# A nanobody against a Bacillota transcriptional regulator

The site on this Bacillota transcriptional regulator posed a mixed chemical problem. Nonpolar side chains on its helices lay among glutamate, glutamine and lysine, next to a glycine-containing loop. A binder had to cover the greasy atoms while accommodating polar groups that would otherwise be satisfied by water.

Target sequence: MKWDDAKQIINSDPEVIKELDNNSIKYKVVREIIKTRHELNLTQEQLAELVGTKQSNISRLESGEYNPTIEFLSKVAQAMGKTLEIRLQ

Starting nanobody: QVQLVESGGGLVQAGDSLRLSCAASGRTDSIVAMAWFRQAPGKEREFVAAIRWVNEKTYYADSVRGRFTISKDNAKNTVNLRMNSLKSEDTAIYYCAAPVTVRSLTPKGESDYDYWGQGTQVTVSS

Computed backbone of the complex, before any changes:
Amino acid sequence: MKWDDAKQIINSDPEVIKELDNNSIKYKVVREIIKTRHELNLTQEQLAELVGTKQSNISRLESGEYNPTIEFLSKVAQAMGKTLEIRLQ
Amino acid sequence: QVQLVESGGGLVQAGDSLRLSCAASGRTDSIVAMAWFRQAPGKEREFVAAIRWVNEKTYYADSVRGRFTISKDNAKNTVNLRMNSLKSEDTAIYYCAAPVTVRSLTPKGESDYDYWGQGTQVTVSS
Repeated sequence: MKWDDAKQIINSDPEVIKELDNNSIKYKVVREIIKTRHELNLTQEQLAELVGTKQSNISRLESGEYNPTIEFLSKVAQAMGKTLEIRLQ
Repeated sequence: QVQLVESGGGLVQAGDSLRLSCAASGRTDSIVAMAWFRQAPGKEREFVAAIRWVNEKTYYADSVRGRFTISKDNAKNTVNLRMNSLKSEDTAIYYCAAPVTVRSLTPKGESDYDYWGQGTQVTVSS
């Protein structure tokens, strides 16, 4: 189920809206990773090869169901030719 | 946005060893690979060796496999090419190169690379 479809179905429930807000940064990170991988025409297996990890680790990262380490995120970004930048505002 | 500077070239005798270095500067935090190419007089520029940055996988032309070793220095944004058992056929200008983005999983093609150094001469005499 696409995130936009799930959001549309769930948006009328205040408790689900609160849960989505609590997870928004994780989903933003996941969306950026997926978008970048697709722009490069890479499969999850190919990205895993560039990172030096198992395809299952890329799959889990992109599922949004688990919190990766900052170190892992940084390796994934650099493998795609990007930098991971964090700002506290 | 990346500048590449080669060093370490020179005149050596057949059988000798030589170490080339390529220093990267500028926007180096997104480097995905670095490579060495070489061009002998009257010939096309040819691939020598490459290293991917994150997984450190290495690639070599058949003509140098077993004699040359590419490595990177994690602290200095540099790539080294150790050239052992040099032959007169290794005489060339050696160029360091880096891509702007990922174009290939086996980055051996000249078209995979966007940034190029000015080259360093290696001359191997008999």

All structures and binding effects described here were computed, and none was measured. Numbering runs sequentially along each chain rather than following an antibody scheme.

The nanobody's CDR1 lay by the target's Gln78 to Thr83, its CDR2 reached from Glu49 across to Ala79, and its CDR3 met Gln46, Leu50 and Met80. Each mutant was built on the running best, initially the starting nanobody, and compared with it.

## The three loops around the target's Leu50 and Gly81

Introducing Ile31Pro + Val32Lys + Arg52Lys + Asn55Gln brought a large decline in predicted binding. The binder's Ile31 had made a backbone hydrogen bond to the target's Gln78, with Val32 grazing the same stretch. Arg52 and Asn55 had rested on the target's Leu50, and Asn55 had also bonded to the backbone of Glu49. The mutant could not be placed reliably, and no single replacement could be blamed.

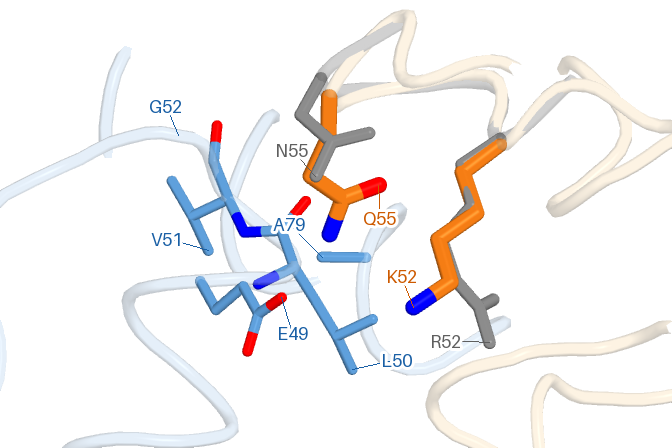
Asn55Gln and Arg52Lys are overlaid on the earlier pose near the target's Glu49 and Leu50, with old side chains gray, new ones orange and target residues blue. In every panel, a dashed line is a polar contact in that particular model; some don't hold up in repeat predictions, and the text doesn't count them.

Ser30Glu greatly weakened predicted binding to the target. The small CDR1 serine had only brushed the target's Gly81, Lys82 and Thr83, and with glutamate no dependable complex emerged. A carboxylate may have been poorly suited to the backbone carbonyls of that loop, despite the nearby lysine.

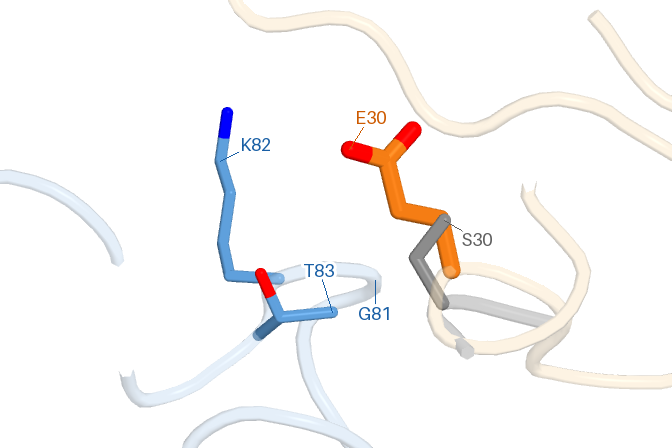
Ser30Glu is overlaid on the earlier pose beside the target's Gly81, Lys82 and Thr83.

All told, the Asp29Asn + Lys57Tyr + Val102Phe + Leu105Thr mutant was predicted to bind far more weakly. It gave up the salt bridge from the binder's Lys57 to the target's Glu49. It also altered the side chains lying against the target's Thr83 (Asp29), Leu50 and Met80 (Val102), and Gln46 and Leu50 (Leu105). Its position on the target was uncertain, and the four effects could not be separated.

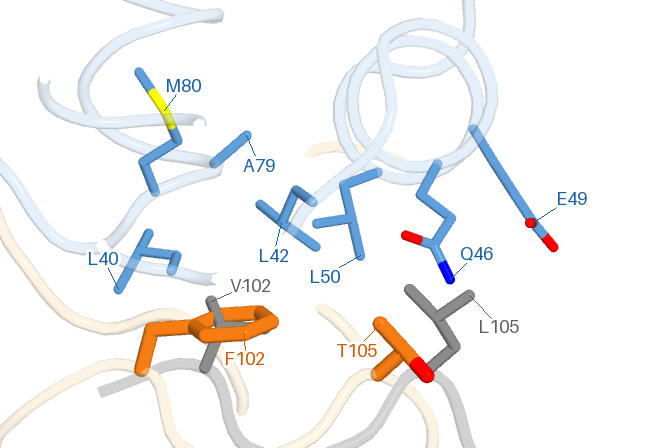
Val102Phe and Leu105Thr are shown with the target's Gln46, Leu50, Met80 and their neighbors.

With Leu105Tyr alone came a steep fall in predicted binding. This CDR3 leucine had nestled against the target's Gln46 and Leu50, whereas tyrosine yielded no trustworthy arrangement. A longer, rigid ring probably could not follow the surface as the branched aliphatic chain had.

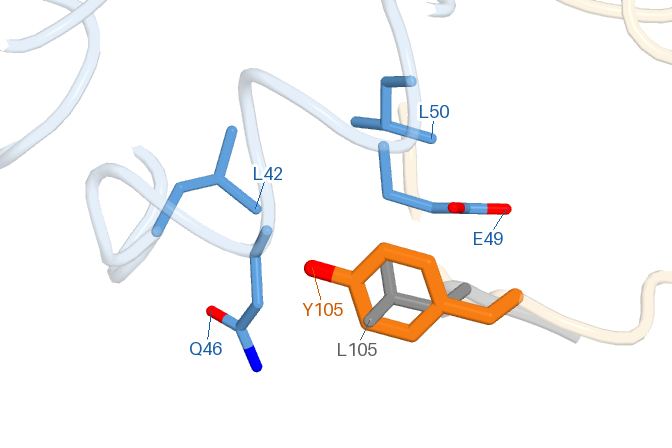
Leu105Tyr is shown with the target's Leu42, Gln46, Glu49 and Leu50.

Val32Ile left predicted binding essentially unchanged. The CDR1 valine had skimmed the target's Gln78 to Gly81, and the slightly larger isoleucine settled against Gly81. The closer contact brought no evident gain, and valine was retained.

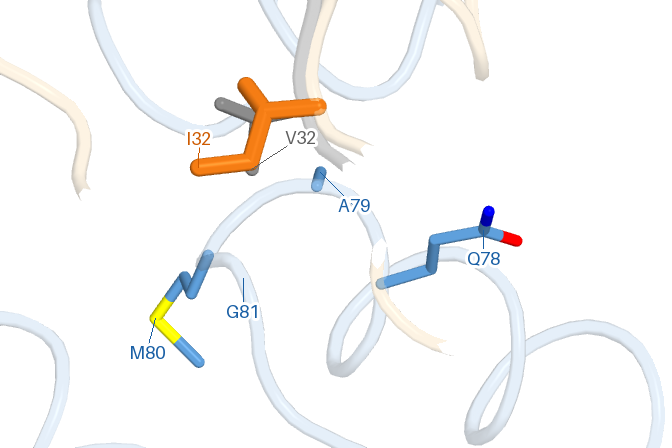
Val32Ile is shown beside the target's Gln78 to Gly81.

The Ser30Asp mutant was predicted to bind much more weakly. The light contact with the target's Gly81 to Thr83 gave way to an unresolved binding mode. Since both acids behaved alike despite their different lengths, negative charge seemed the likelier cause.

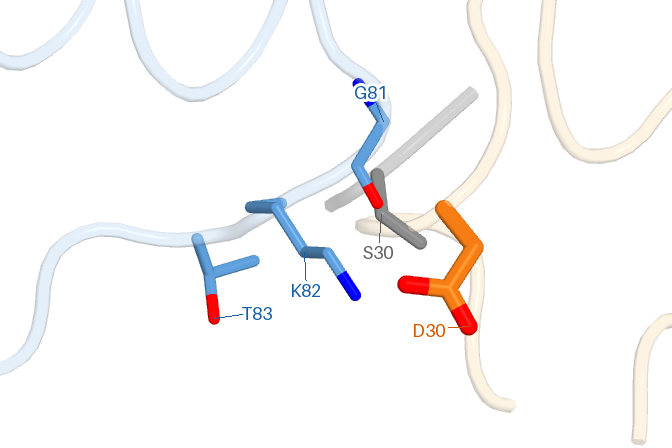
Ser30Asp is overlaid on the earlier pose near the target's Gly81, Lys82 and Thr83.

## The helical face and its margins

Introducing Arg52Asp caused a large drop in predicted binding. The CDR2 arginine had leaned on the target's Leu50, and no reliable complex was found with aspartate. A short acid offers little nonpolar surface, and it may also have been repelled by the target's adjacent Glu49.

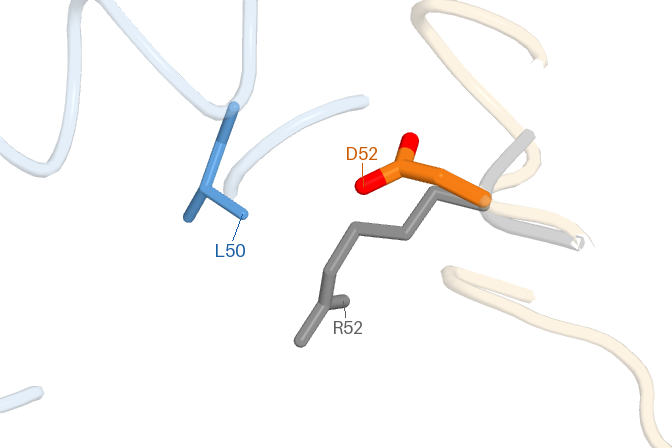
Arg52Asp is overlaid on the earlier pose next to the target's Leu50.

Val54Ala sharply weakened predicted binding. This CDR2 valine had sat among the target's Val51, Lys75, Gln78 and Ala79, touching two helices at once. The alanine mutant found no convincing position, which suggested that the two lost methyl groups had filled an important hollow.

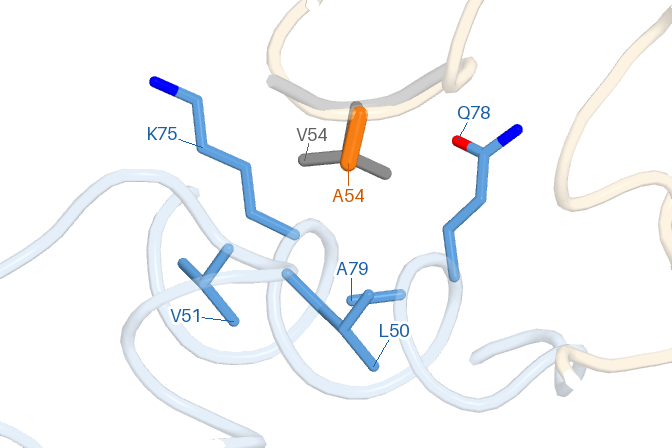
Val54Ala is overlaid on the earlier pose among the target's Val51, Lys75, Gln78 and Ala79.

The Val100Arg mutant was predicted to bind about as well as the running best. Neither side chain at this CDR3 position kept a steady contact with the target, which probably explained why so different a residue was tolerated. It was not carried forward.

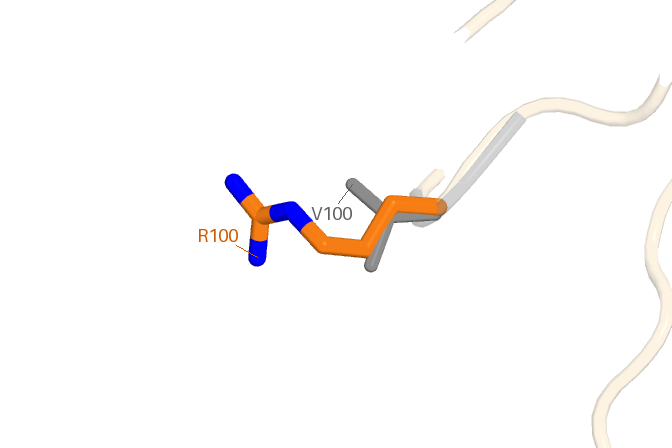
Val100Arg is shown with no target residue close enough to draw.

With Ile31Asp came a large decline in predicted binding. The isoleucine's hydrogen bond to the target's Gln78 had used its backbone, which aspartate could in principle also supply, yet the mutant's placement was unreliable. The contacts did not explain this, although the side chain may have helped to shape CDR1.

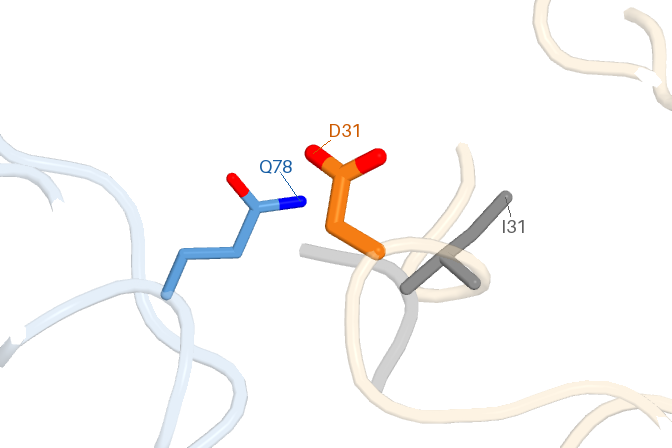
Ile31Asp is overlaid on the earlier pose by the target's Gln78.

## CDR1 at the target's loop, with CDR2 and CDR3 alongside

Asp29Gly + Ser30His + Arg52Gln + Gly109Arg strengthened predicted binding and became the running best. Where serine had only brushed the target, the binder's His30 hydrogen-bonded to the backbone of Gly81 and lay against Gly81 and Thr83. Histidine can donate a hydrogen bond while presenting a flat face, a useful pairing beside a glycine, whose backbone is unshielded by any side chain.

Other contacts thinned. The binder's Gly29 and Gln52 touched the target only lightly, Ile31 lost its bond to the target's Gln78, and position 109 remained without a steady contact. His30 was thus a plausible source of the gain, but no mutant isolated it.

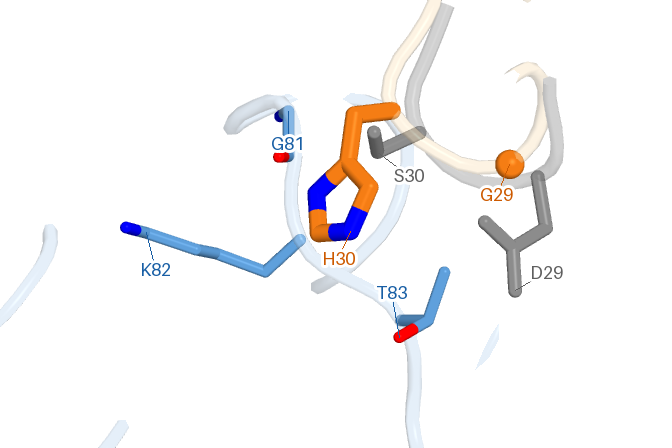
Ser30His and Asp29Gly are shown against the target's Gly81, Lys82 and Thr83.

All told, the Pro99Ala mutant was predicted to bind more strongly, and it became the running best. Neither proline nor alanine made steady contact with the target, so direct contacts did not explain the gain. Removing the proline ring may have let CDR3 settle differently.

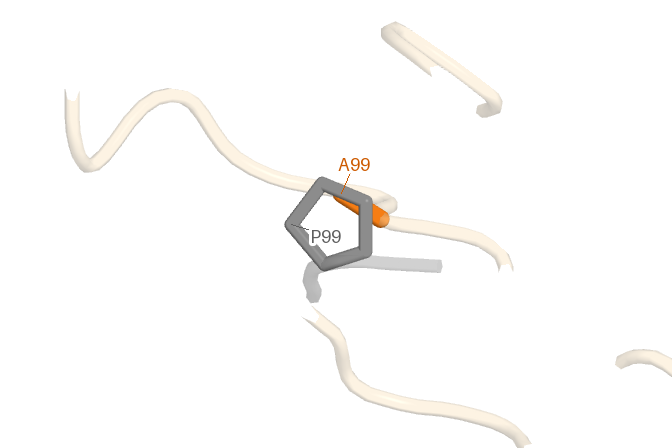
Pro99Ala is shown with no target residue near enough to draw.

Introducing Gly29Ala + Trp53Leu + Val54Arg + Asn55Arg produced a large loss of predicted binding. The binder's Gly29 and Trp53 had been peripheral, but Val54 had filled the space by the target's Val51 and Ala79, and Asn55 had bonded to the backbone of Glu49. No credible complex remained. Two long cations may have fitted badly here, though the replacements were not tested separately.

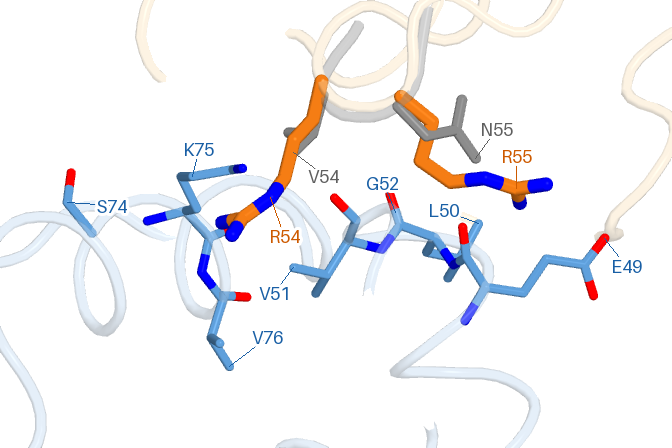
Val54Arg and Asn55Arg are overlaid on the earlier pose near the target's Glu49, Val51 and Lys75.

Gly29Ala + Val32Pro + Lys57Glu + Val100Arg greatly weakened predicted binding. The binder's Gly29, Val32 and Val100 had made only glancing contacts around the target's Gly81 loop, while Lys57 had paired with Glu49. The mutant's placement was uncertain. Turning a salt bridge into two facing acids was one likely cost, and proline in CDR1 could have been another.

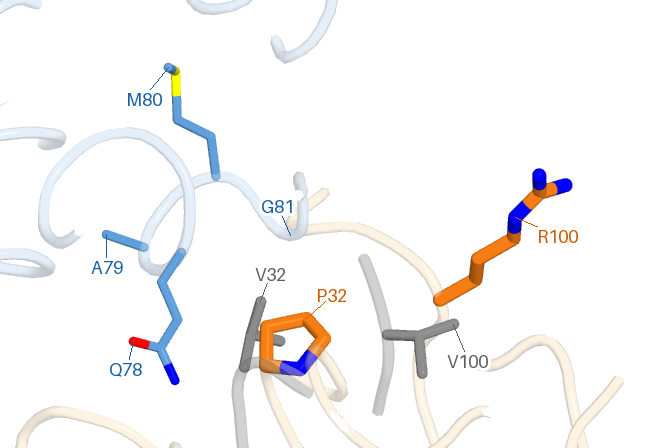
Val100Arg and Val32Pro are shown with the target's Gln78 to Gly81.

## Side chains facing the target's Leu50 and Ala79

The Gln52Met mutant was predicted to bind much like the running best, so glutamine stayed. Both side chains merely grazed the target's Leu50. Alongside the aspartate result, this suggested that the position accepted long, flexible residues, polar or not, more readily than a short acid.

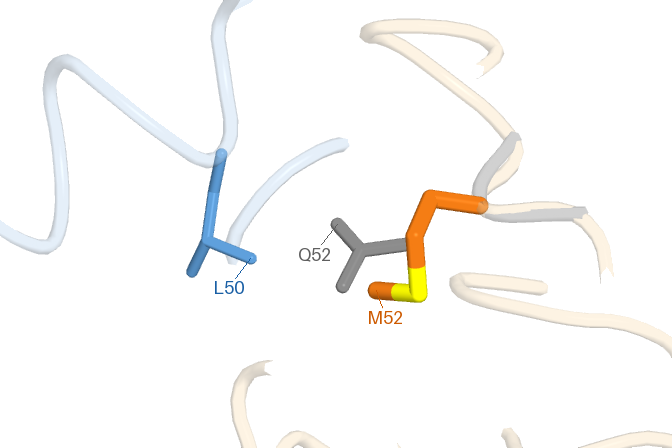
Gln52Met is shown beside the target's Leu50.

With Val32Phe came a decline in predicted binding. Valine had skimmed the target's Gln78 to Gly81, whereas the ring reached Leu50. Meanwhile the binder's Val102 lost contact with Leu50, and His30 lost its hydrogen bond to Gly81 while gaining contact with Lys82. Unlike isoleucine, phenylalanine seemed large enough to displace useful neighbors.

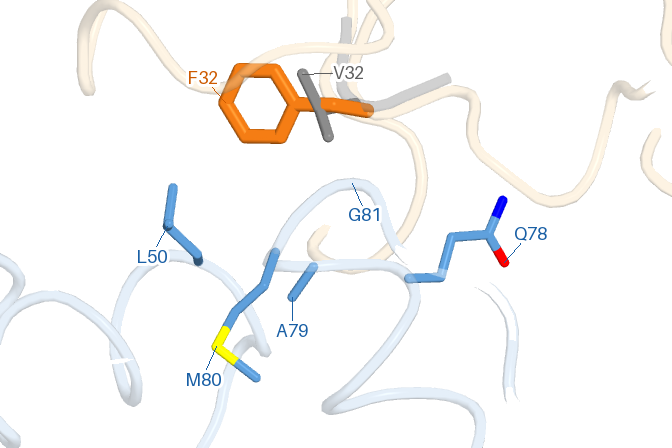
Val32Phe is shown with the target's Leu50 and Gln78 to Gly81.

Val54Tyr severely weakened predicted binding. Tyrosine kept contact with the target's Gln78 and Ala79 but lost Val51 and Lys75, and a new contact between the binder's His30 and the target's Lys82 did not compensate. With alanine apparently too small and tyrosine too large, this hollow seemed to select for size and shape.

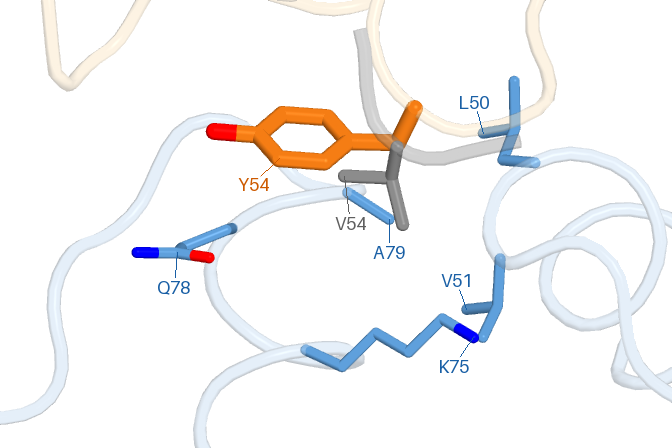
Val54Tyr is shown among the target's Val51, Lys75, Gln78 and Ala79.

All told, the Gly29Val + Val32Pro + Val54Asp + Lys57Arg mutant was predicted to bind far more weakly, and it could not be positioned reliably. The CDR1 replacements altered light contacts, and arginine could in principle have kept the salt bridge to the target's Glu49. A charge in the largely nonpolar hollow by the target's Val51 and Ala79 was a plausible but unproven culprit.

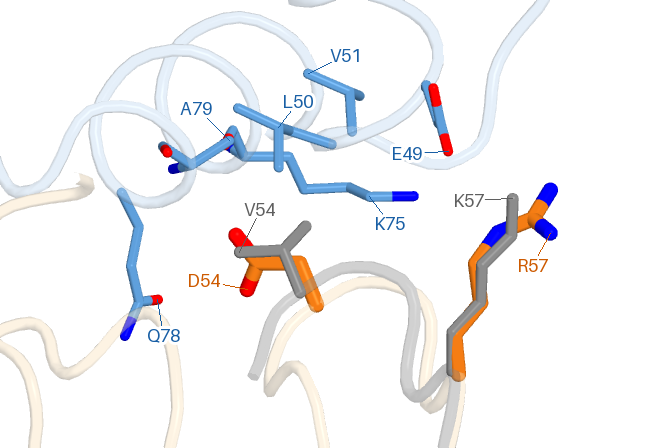
Val54Asp and Lys57Arg are overlaid on the earlier pose near the target's Glu49, Val51 and Ala79.

## The interface as a whole

The best design carried Asp29Gly + Ser30His + Arg52Gln + Pro99Ala + Gly109Arg and was predicted to bind far more strongly than the start. Its interface was modelled with confidence and once more included the backbone hydrogen bond from the binder's Ile31 to the target's Gln78.

Final nanobody: QVQLVESGGGLVQAGDSLRLSCAASGRTGHIVAMAWFRQAPGKEREFVAAIQWVNEKTYYADSVRGRFTISKDNAKNTVNLRMNSLKSEDTAIYYCAAAVTVRSLTPKRESDYDYWGQGTQVTVSS

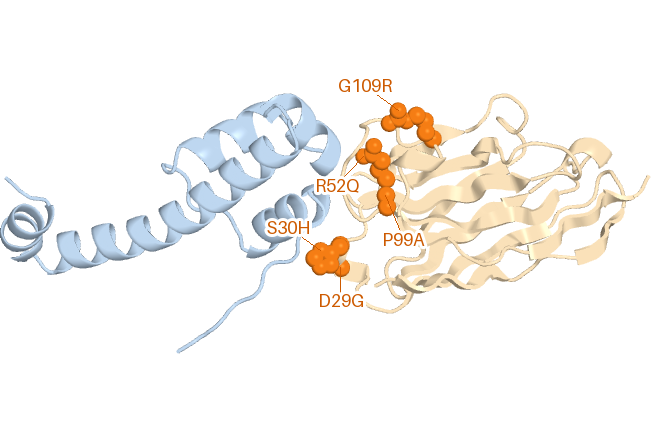
The final complex is shown with the target pale blue, the binder pale orange and the side chains that differ from the start as orange spheres.

The predictions favored a compact aliphatic core: the binder's Val54 in the hollow by the target's Val51 and Ala79, with Leu105 and Val102 against Leu50. Polar contacts surrounded it, from the binder's Asn55 and Lys57 to the target's Glu49, from the Ile31 backbone to Gln78, and from His30 to Gly81. The case for Val102, Asn55, Lys57 and His30 rested on contacts and combined replacements only. Away from direct contact, alanine was favored over proline at binder position 99.

On the binder, the predictions argued against acids at positions 30, 31 and 52, against aromatic rings at 32, 54 and 105, and against trimming Val54 to alanine. They favored snug, branched side chains on the target's helices and hydrogen-bonding partners for its exposed backbone.